# Nanobody design against a Lactobacillaceae MerR family transcriptional regulator

Target sequence: MLKISEMAKLADTTRRTLIFYDEKDVFKPARKTSTGYRYYTYDQLYDLMFIRGLRSLDIPLDKITVSYTHL

Starting nanobody (the binder), numbered sequentially along its chain: QVQLVESGGGLVQAGGSLRLSCAASGFTSSNYVMGWYRQAPGKEREFVAAIRMIRGTTYYADSVKGRFTISRDNAKNTVYLQMNSLKPEDTAVYYCAVVLLTYYNPSSGKHYWGQGTQVTVSS

Predicted structure:
Amino acid sequence: MLKISEMAKLADTTRRTLIFYDEKDVFKPARKTSTGYRYYTYDQLYDLMFIRGLRSLDIPLDKITVSYTHL
Amino acid sequence: QVQLVESGGGLVQAGGSLRLSCAASGFTSSNYVMGWYRQAPGKEREFVAAIRMIRGTTYYADSVKGRFTISRDNAKNTVYLQMNSLKPEDTAVYYCAVVLLTYYNPSSGKHYWGQGTQVTVSS
């Protein structure tokens, strides 16, 4: 799993942006500890890249439903 | 060079159905998203639906959820949009798009666009 700083570096974004996405239910960590540390899977990096692509087109994310398929 | 070929648009009465297809080529990444956007005259382009081609994760605009279904055929690099219970407000040019995802390139997530196919829903 990736710490929030590692995910932010890989996605070329900030910890503040990832916290904001979690708070707005746009993009949530795979795990959040009882002390509040956020962890992400490597596969979630691809979802984040797509979501950032939508933001770059000024598409509001609060109108989008995501359905995950577990494999 | 990324190429997208859309088909399946047309004229249909309200309550009717259409199925759009889009085939993609000209790239080698296995990690990509295909999807559909639409633009009515005088309006901004809006997101409709997308699917992660390998993983199968789907994304829907709330305005179409429950009426539209996105699916894929990975062997053909093709995405389908089944549009049911069509309404006049669904009238637009529908654009297919591909988003290539590589985690070592932070500018990844760029959209490549098709030429669009017209969908017209009459009352």
């Amino acid at each position: 799993m990736l710490k929030i700083s590692e995910m932010a570096k890989l996605a070329d974004t900030t910890r503040r942006t990832l916290i904001f996405y979690d708070e707005k239910d746009v993009f949530k960590p795979a795990r959040k500890t009882s002390t509040g540390y956020r962890y992400y899977t490597y596969d979630q990096l691809y979802d984040l890249m797509f979501i950032r692509g939508l933001r770059s087109l000024d598409i509001p994310l609060d109108k989008i439903t995501v359905s995950y398929t577990h494999l | 060079q990324v190429q997208l070929v859309e088909s399946g648009g047309g004229l249909v009465q309200a309550g009717g159905s259409l199925r759009l297809s889009c085939a993609a080529s000209g790239f080698t990444s296995s990690n990509y998203v295909m999807g559909w956007y639409r633009q009515a005259p005088g309006k901004e382009r809006e997101f409709v639906a997308a699917i992660r081609m390998i993983r199968g994760t789907t994304y829907y605009a709330d305005s179409v959820k429950g009426r539209f279904t996105i699916s894929r055929d990975n062997a053909k690099n093709t995405v389908y949009l089944q549009m049911n219970s069509l309404k006049p407000e669904d009238t637009a040019v529908y654009y297919c798009a591909v988003v290539l995802l590589t985690y070592y390139n932070p500018s990844s997530g760029k959209h490549y666009w098709g030429q669009g196919t017209q969908v017209t829903v009459s009352s």

All structures here are computed, and every verdict on binding comes from a prediction, not a measurement.

## 1. Tyr59 to Asn, Leu101 to Asp, Pro106 to Arg, Ser108 to Arg

In the binder's CDR2, Tyr59 hydrogen-bonds to target Asp47 and packs against target Phe50 and Val66. In CDR3, Leu101 rests on target Tyr46 and Met49, while Pro106 and Ser108 graze target Asp12 and Met49, respectively.

The candidate is inferior by the score, so the starting design remains the parent. No reliable pose emerges. Replacing two packing side chains with polar ones may cost hydrophobic contact, but the four changes cannot be separated.

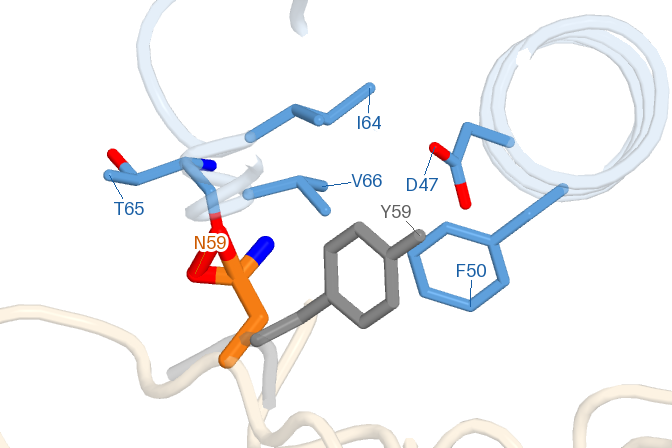
Binder Tyr59 to Asn near target Asp47, Phe50 and Val66, with the old side chain gray, the new one orange and target residues blue. Dashes in these pictures mark polar contacts in a single prediction; the text follows the consensus of the predictions, so the two can differ.

## 2. Val33 to Ala

Val33, in the binder's CDR1, packs against target Phe50. Trimming it to alanine is predicted to be deleterious, and the parent stays. The candidate's placement is uncertain, leaving no contacts to explain the result.

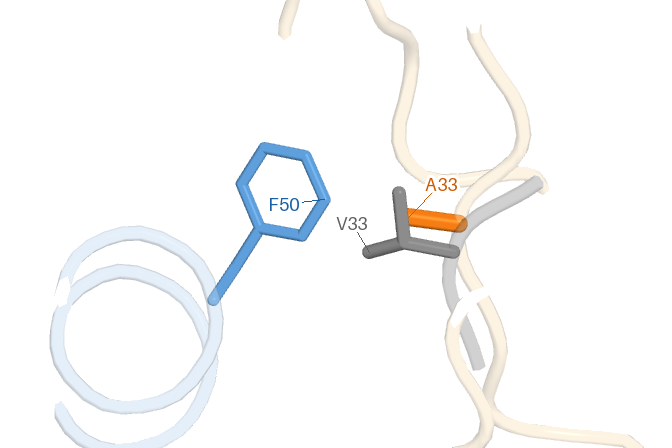
Binder Val33 to Ala beside target Phe50.

## 3. Asn31 to Ile, Arg52 to Val, Tyr59 to Ser, Thr102 to Leu

Binder Asn31 lies against target Tyr46, and binder Arg52 forms salt bridges with target Asp43 and Asp47. Binder Tyr59 contacts target Asp47, Phe50 and Val66, while binder Thr102 just brushes target Met49.

Predicted affinity falls and the changes are dropped. The complex cannot be modelled with confidence. Losing the ring at binder position 59 is one possible cause, shared with candidate 1.

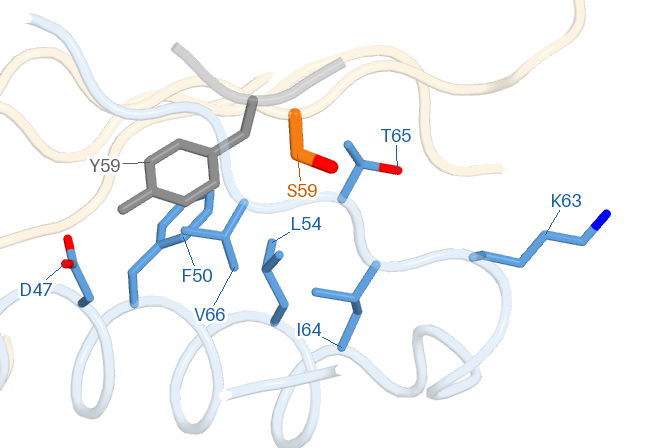
Binder Tyr59 to Ser among target Asp47, Phe50, Ile64 and Val66.

## 4. His111 to Tyr

His111, in the binder's CDR3, sits against Leu57 on a target helix. Tyrosine here is predicted to destabilize the complex and is not kept. Without a dependable pose, it is unclear whether the larger ring is a poor fit.

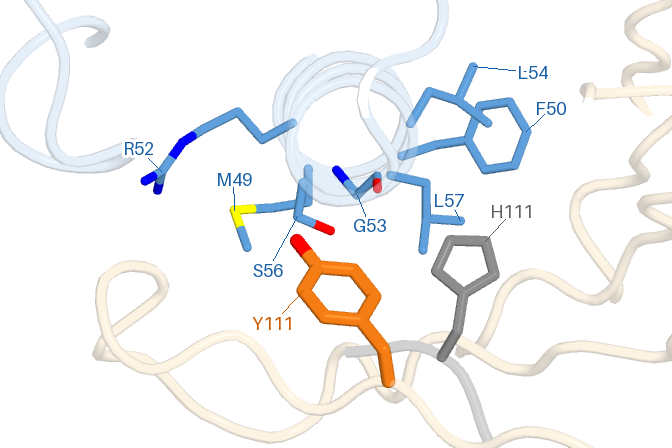
Binder His111 to Tyr near target Gly53, Leu54 and Leu57.

## 5. Asn31 to Tyr, Thr57 to Leu, Tyr103 to Val, Pro106 to Leu

Binder Asn31 touches target Tyr46, and binder Thr57 touches target Tyr68. In CDR3, Tyr103 packs against target Leu45 and Tyr46, and Pro106 scarcely reaches target Asp12.

By the score, the candidate is inferior to the parent, which stands. It has no well-defined binding position, and no single change can be blamed.

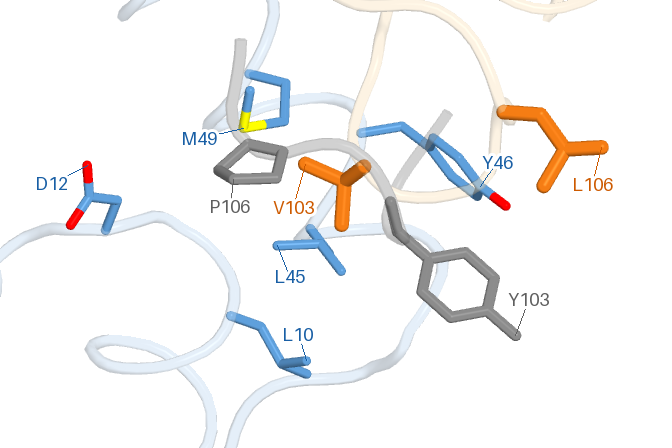
Binder Tyr103 to Val and Pro106 to Leu near target Asp12, Leu45, Tyr46 and Met49.

## 6. Thr57 to Ser

Thr57, in the binder's CDR2, leans on target Tyr68. Serine keeps the hydroxyl and removes a methyl group. Predicted affinity falls, so threonine stays. The methyl may supply useful packing, although the pose is too uncertain to confirm this.

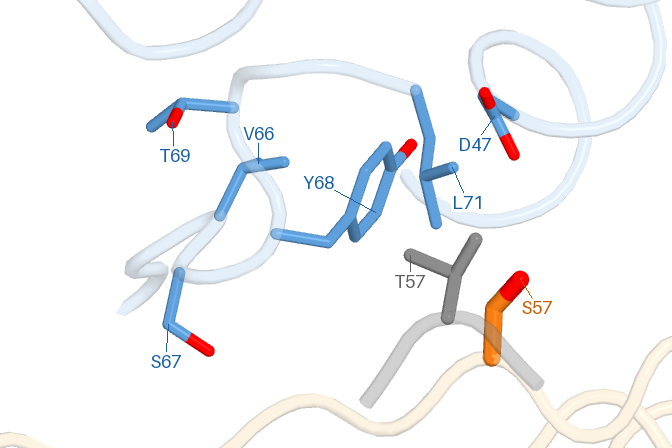
Binder Thr57 to Ser near target Asp47, Ser67 and Tyr68.

## 7. Val33 to Ala, Arg55 to Lys, Thr58 to Asn, Tyr103 to Leu

Binder Val33 meets target Phe50, and binder Tyr103 meets target Leu45 and Tyr46. In CDR2, Arg55 packs and forms a salt bridge with target Asp43, while the backbone of Thr58 hydrogen-bonds to that of target Ser67.

The set is predicted to be deleterious and is discarded. No trustworthy pose is available. Val33 to Ala already scores lower alone on this parent, so the result says little about the other three changes.

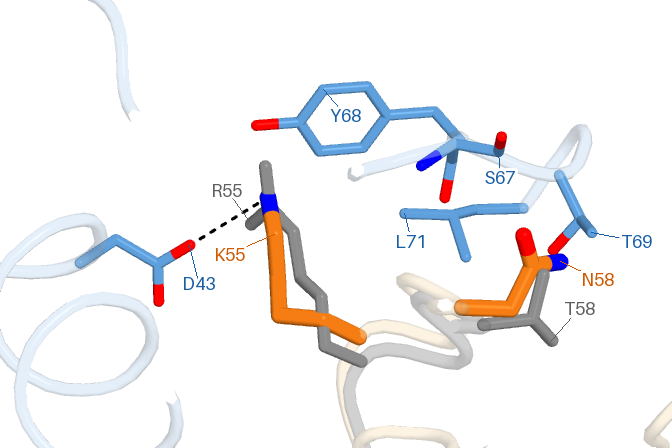
Binder Arg55 to Lys and Thr58 to Asn near target Asp43, Ser67 and Thr69.

## 8. His111 to Met

This change offers target Leu57 a flexible, nonpolar side chain in place of the binder's His111 ring. The candidate is inferior by the score, and histidine is retained. Its pose is unresolved, but together with candidate 4 it suggests that greater hydrophobicity alone does not help here.

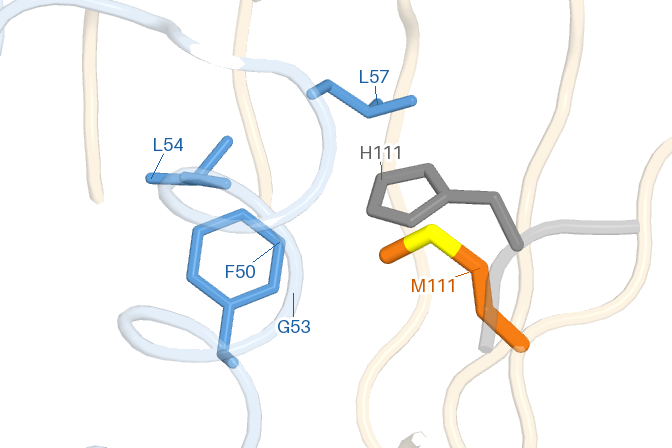
Binder His111 to Met near target Phe50, Gly53, Leu54 and Leu57.

## 9. Leu101 to Lys

Leu101, in the binder's CDR3, covers target Tyr46 and Met49. Lysine is predicted to destabilize the complex, leaving the parent in place. There is no convincing pose to inspect, but a charge probably suits this largely nonpolar patch poorly, which also fits the aspartate in candidate 1.

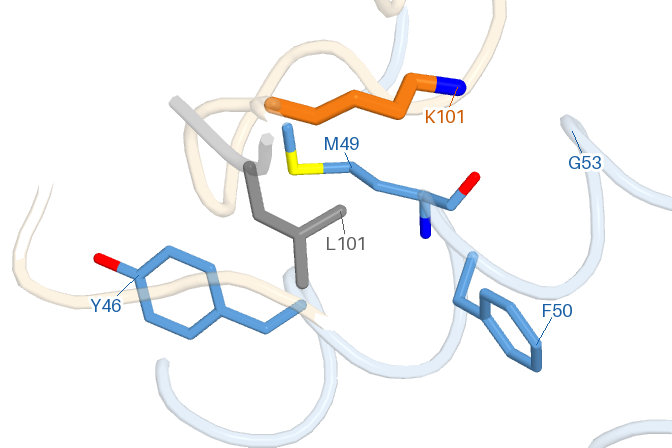
Binder Leu101 to Lys, laid onto the parent's pose, near target Tyr46, Met49 and Phe50.

## 10. Arg52 to Val, Thr58 to Met, Tyr59 to Phe, Val99 to Tyr

Binder Arg52 pairs with target Asp43 and Asp47, and binder Thr58 makes a backbone hydrogen bond with target Ser67. Binder Tyr59 bonds to target Asp47 and lies on target Phe50 and Val66. Val99, in CDR3, also touches target Phe50.

Predicted affinity rises, and this candidate becomes the parent, with all four changes carried forward.

Binder Val52 trades the salt bridges for packing against target Tyr46 and Asp47. Binder Met58 keeps the backbone bond and adds packing on target Ser67 and Thr69. Without the hydroxyl, binder Phe59 loses the bond to target Asp47 but contacts target Phe50, Ile51, Ile64 and Val66. Binder Tyr99 spans target Met49, Phe50 and Gly53, where the lack of a glycine side chain may leave room for a ring.

Elsewhere, binder Tyr37 reaches target Leu57 and binder Ile54 reaches target Tyr46, while binder Arg55 loses its salt bridge. Broader nonpolar packing seems to outweigh the lost polar contacts, though no single change can take the credit.

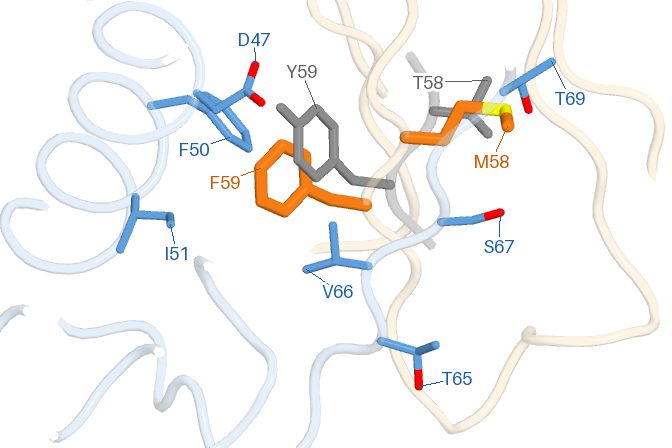
Binder Tyr59 to Phe and Thr58 to Met near target Phe50, Ile51, Val66, Ser67 and Thr69.

## 11. Val33 to Ala

Binder Val33 packs against target Phe50, which the parent now also contacts through Phe59 and Tyr99. The candidate is far superior by the score and becomes the new parent.

Binder Ala33 still touches target Phe50. Binder Val52 now reaches that ring too, and binder Arg55 regains its salt bridge with target Asp43. The same change is unfavorable in candidate 2, so its value depends on its surroundings. A smaller residue may let the remodelled neighbors settle around target Phe50, whereas in the starting design it may simply remove packing.

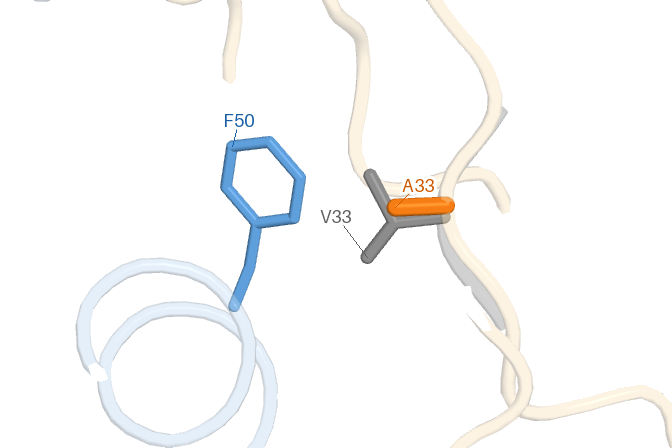
Binder Val33 to Ala next to target Phe50.

## 12. Ala33 to Ile, Val52 to Arg, Met58 to Thr, Thr102 to Leu

Binder Ala33 touches target Phe50, and binder Val52 touches both target Tyr46 and Phe50. Binder Met58 packs and pairs backbones with target Ser67. Binder Thr102 has no persistent contact.

Predicted affinity falls sharply, and the parent is kept. Binder Ile33 still meets target Phe50. Binder Arg52 restores its salt bridges with target Asp43 and Asp47 but leaves that ring, and binder Arg55 loses its own bridge to target Asp47. Binder Thr58 keeps only the backbone bond, and Leu102 stays clear of the target.

Crowding at position 33 and competition between the two arginines are both plausible causes. The restored salt bridges do not rescue the combination.

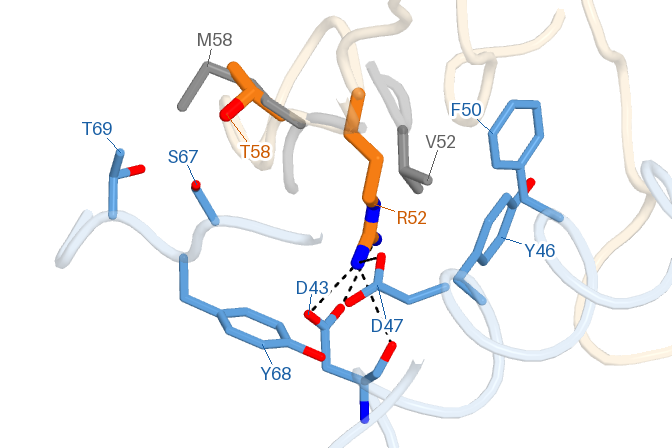
Binder Val52 to Arg and Met58 to Thr near target Asp43, Tyr46, Asp47, Phe50 and Ser67.

## 13. Leu100 to Asp

Leu100, in the binder's CDR3, makes no lasting contact with the target. The change is predicted to be neutral and is not adopted.

Aspartate makes no steady contact either. Nearby, binder Leu101 picks up target Phe50, and binder Pro106 shifts from target Ala11 to target Arg52. The charge is probably tolerated because position 100 lies outside the packed surface.

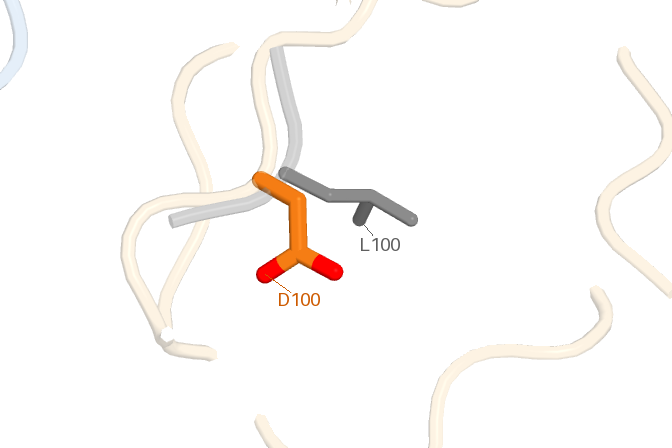
Binder Leu100 to Asp, with no target residue close enough to be drawn.

## 14. Thr102 to Ala

Thr102, also in the binder's CDR3, does not consistently touch the target. Predicted affinity is essentially unchanged, so the parent stays. Alanine only grazes target Met49, suggesting that this side chain contributes little to the interface.

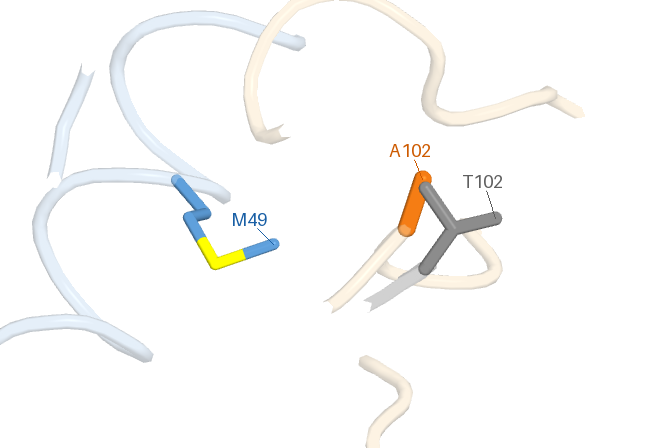
Binder Thr102 to Ala near target Met49.

## 15. Asn31 to Arg, Ile54 to Ala, Arg55 to His, Leu101 to Ser

Binder Asn31, Ile54 and Leu101 all pack against target Tyr46, with Leu101 also on target Met49. Binder Arg55 lies along target Asp43, Gln44, Tyr46 and Asp47 and forms salt bridges with both aspartates.

The changes are predicted to destabilize the complex severely and are rejected. Binder Arg31 adds a hydrogen bond to target Tyr46, but binder Ala54 loses contact and binder Ser101 only skims target Met49. Binder His55 hydrogen-bonds to target Asp47 without either salt bridge, and binder Val52 loses its packing as well.

Uncovering target Tyr46 while weakening the charge pairing probably explains the drop, though each change's share is unknown.

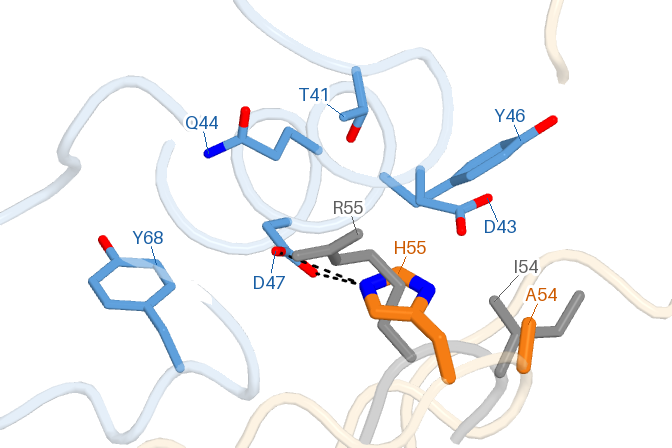
Binder Arg55 to His and Ile54 to Ala near target Asp43, Gln44, Tyr46 and Asp47.

## 16. Met58 to Thr, Tyr99 to Ile, Tyr103 to Arg, Ser107 to Gly

Binder Met58 lies along target Ser67, and binder Tyr99 covers target Phe50 and Gly53. Binder Tyr103 now only brushes target Tyr46, and binder Ser107 lightly touches target Asp12 and Arg52.

The combination is predicted to be deleterious, so none of it is carried forward. Binder Arg103 packs against target Tyr42, Leu45 and Tyr46 and hydrogen-bonds to the last, while binder Gly107 has no steady contact. Binder Thr58 loses the packing on target Ser67, binder Ile99 misses target Gly53, and binder Arg55 loses its bridge to target Asp43. The new contacts at the edge apparently fail to offset these losses.

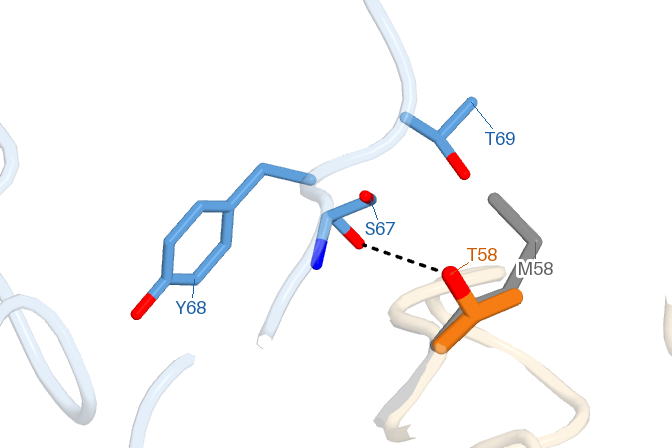
Binder Met58 to Thr near target Ser67, Tyr68 and Thr69.

## 17. Met58 to Thr, Phe59 to Tyr, Tyr99 to Ile, Thr102 to Leu

Binder Phe59 sits among target Phe50, Ile51, Ile64 and Val66. Binder Met58 packs against target Ser67, binder Tyr99 spans target Phe50 and Gly53, and binder Thr102 is mostly free.

This candidate is far inferior by the score, and the parent holds. Binder Tyr59 keeps the same four neighbors but does not recover its hydrogen bond to target Asp47. Binder Thr58 gains a hydrogen bond to the backbone of target Ser67 but loses packing there, and binder Leu102 just reaches target Met49. As in candidate 16, target Gly53 loses its contact with binder position 99, and binder Arg55 its bridge to target Asp43.

A hydroxyl with no target partner in a nonpolar pocket may add to the cost, but this candidate does not isolate it.

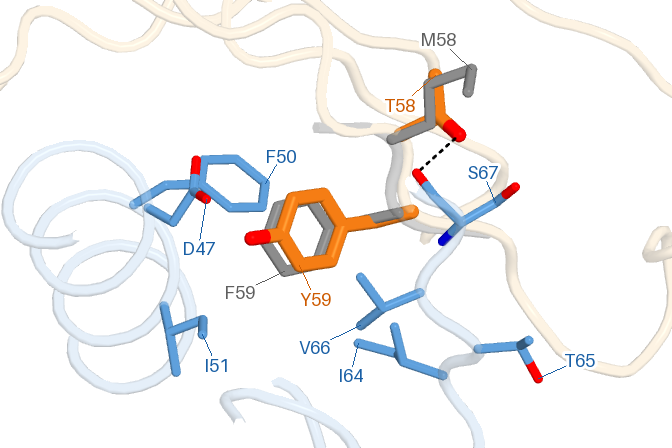
Binder Phe59 to Tyr and Met58 to Thr near target Phe50, Ile51, Ile64, Val66 and Ser67.

## 18. Phe59 to Leu

The ring of binder Phe59 bridges target Phe50 and Ile51 on a helix and target Ile64 and Val66 on a strand. Leucine is predicted to be strongly deleterious, and phenylalanine stays.

Binder Leu59 retains the other contacts but no longer reaches target Ile51, and binder Arg55 loses its salt bridge with target Asp43. Since leucine is also hydrophobic, this single change suggests that the pocket needs the size and flat shape of a ring.

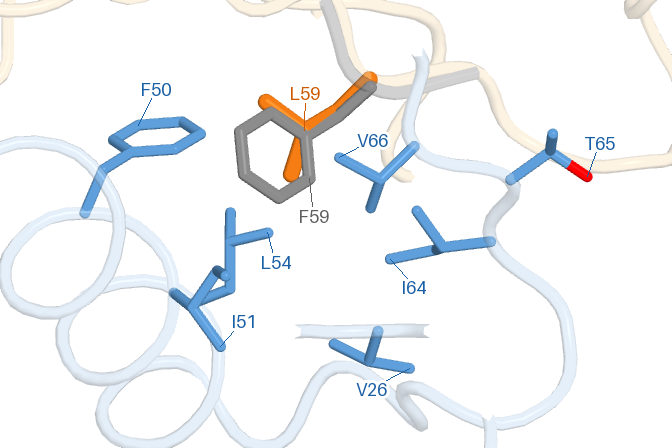
Binder Phe59 to Leu among target Phe50, Ile51, Ile64 and Val66.

## Best design and what the predictions favor

Candidate 11 is the best design overall: QVQLVESGGGLVQAGGSLRLSCAASGFTSSNYAMGWYRQAPGKEREFVAAIVMIRGTMFYADSVKGRFTISRDNAKNTVYLQMNSLKPEDTAVYYCAVYLLTYYNPSSGKHYWGQGTQVTVSS

It carries Val33 to Ala, Arg52 to Val, Thr58 to Met, Tyr59 to Phe and Val99 to Tyr. It is far superior to the starting design by the score, and its predicted interface is moderately confident.

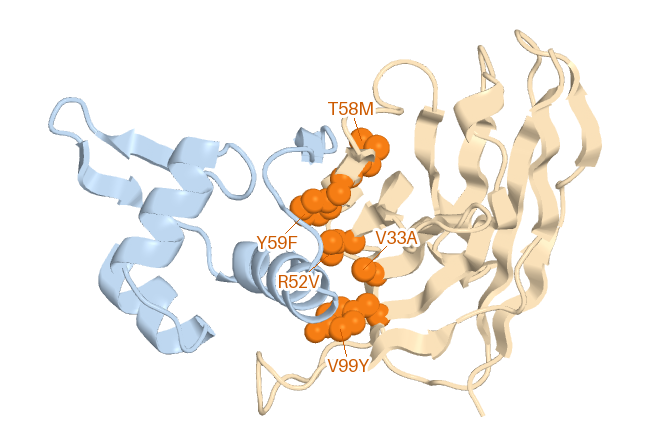
The whole final complex, with the target pale blue, the binder pale orange and the side chains that differ from the start shown as orange spheres.

The predictions favor close nonpolar packing around target Phe50. Single changes support phenylalanine at binder position 59 and, once its neighbors are remodelled, alanine at 33. Binder Val52, Met58 and Tyr99 are supported only in combination.

Around this core, the favored design covers target Tyr46 and Met49 with hydrophobic residues such as binder Ile54 and Leu101, and places binder Arg55 against target Asp43 and Asp47. Binder residues 58, 60 and 62 pair backbones with target Ser67, Thr65 and Lys63. Framework Tyr37, Phe47 and Trp113, along with binder His111, cover the patch formed by target Leu54, Leu57 and Ile59. Binder positions 100 and 102 appear tolerant of substitution.

The predictions argue against losing the ring at binder position 59, putting a charge at 101, or giving up packing for extra polar contacts. On the starting design, they also disfavor replacing binder His111 or trimming binder Thr57.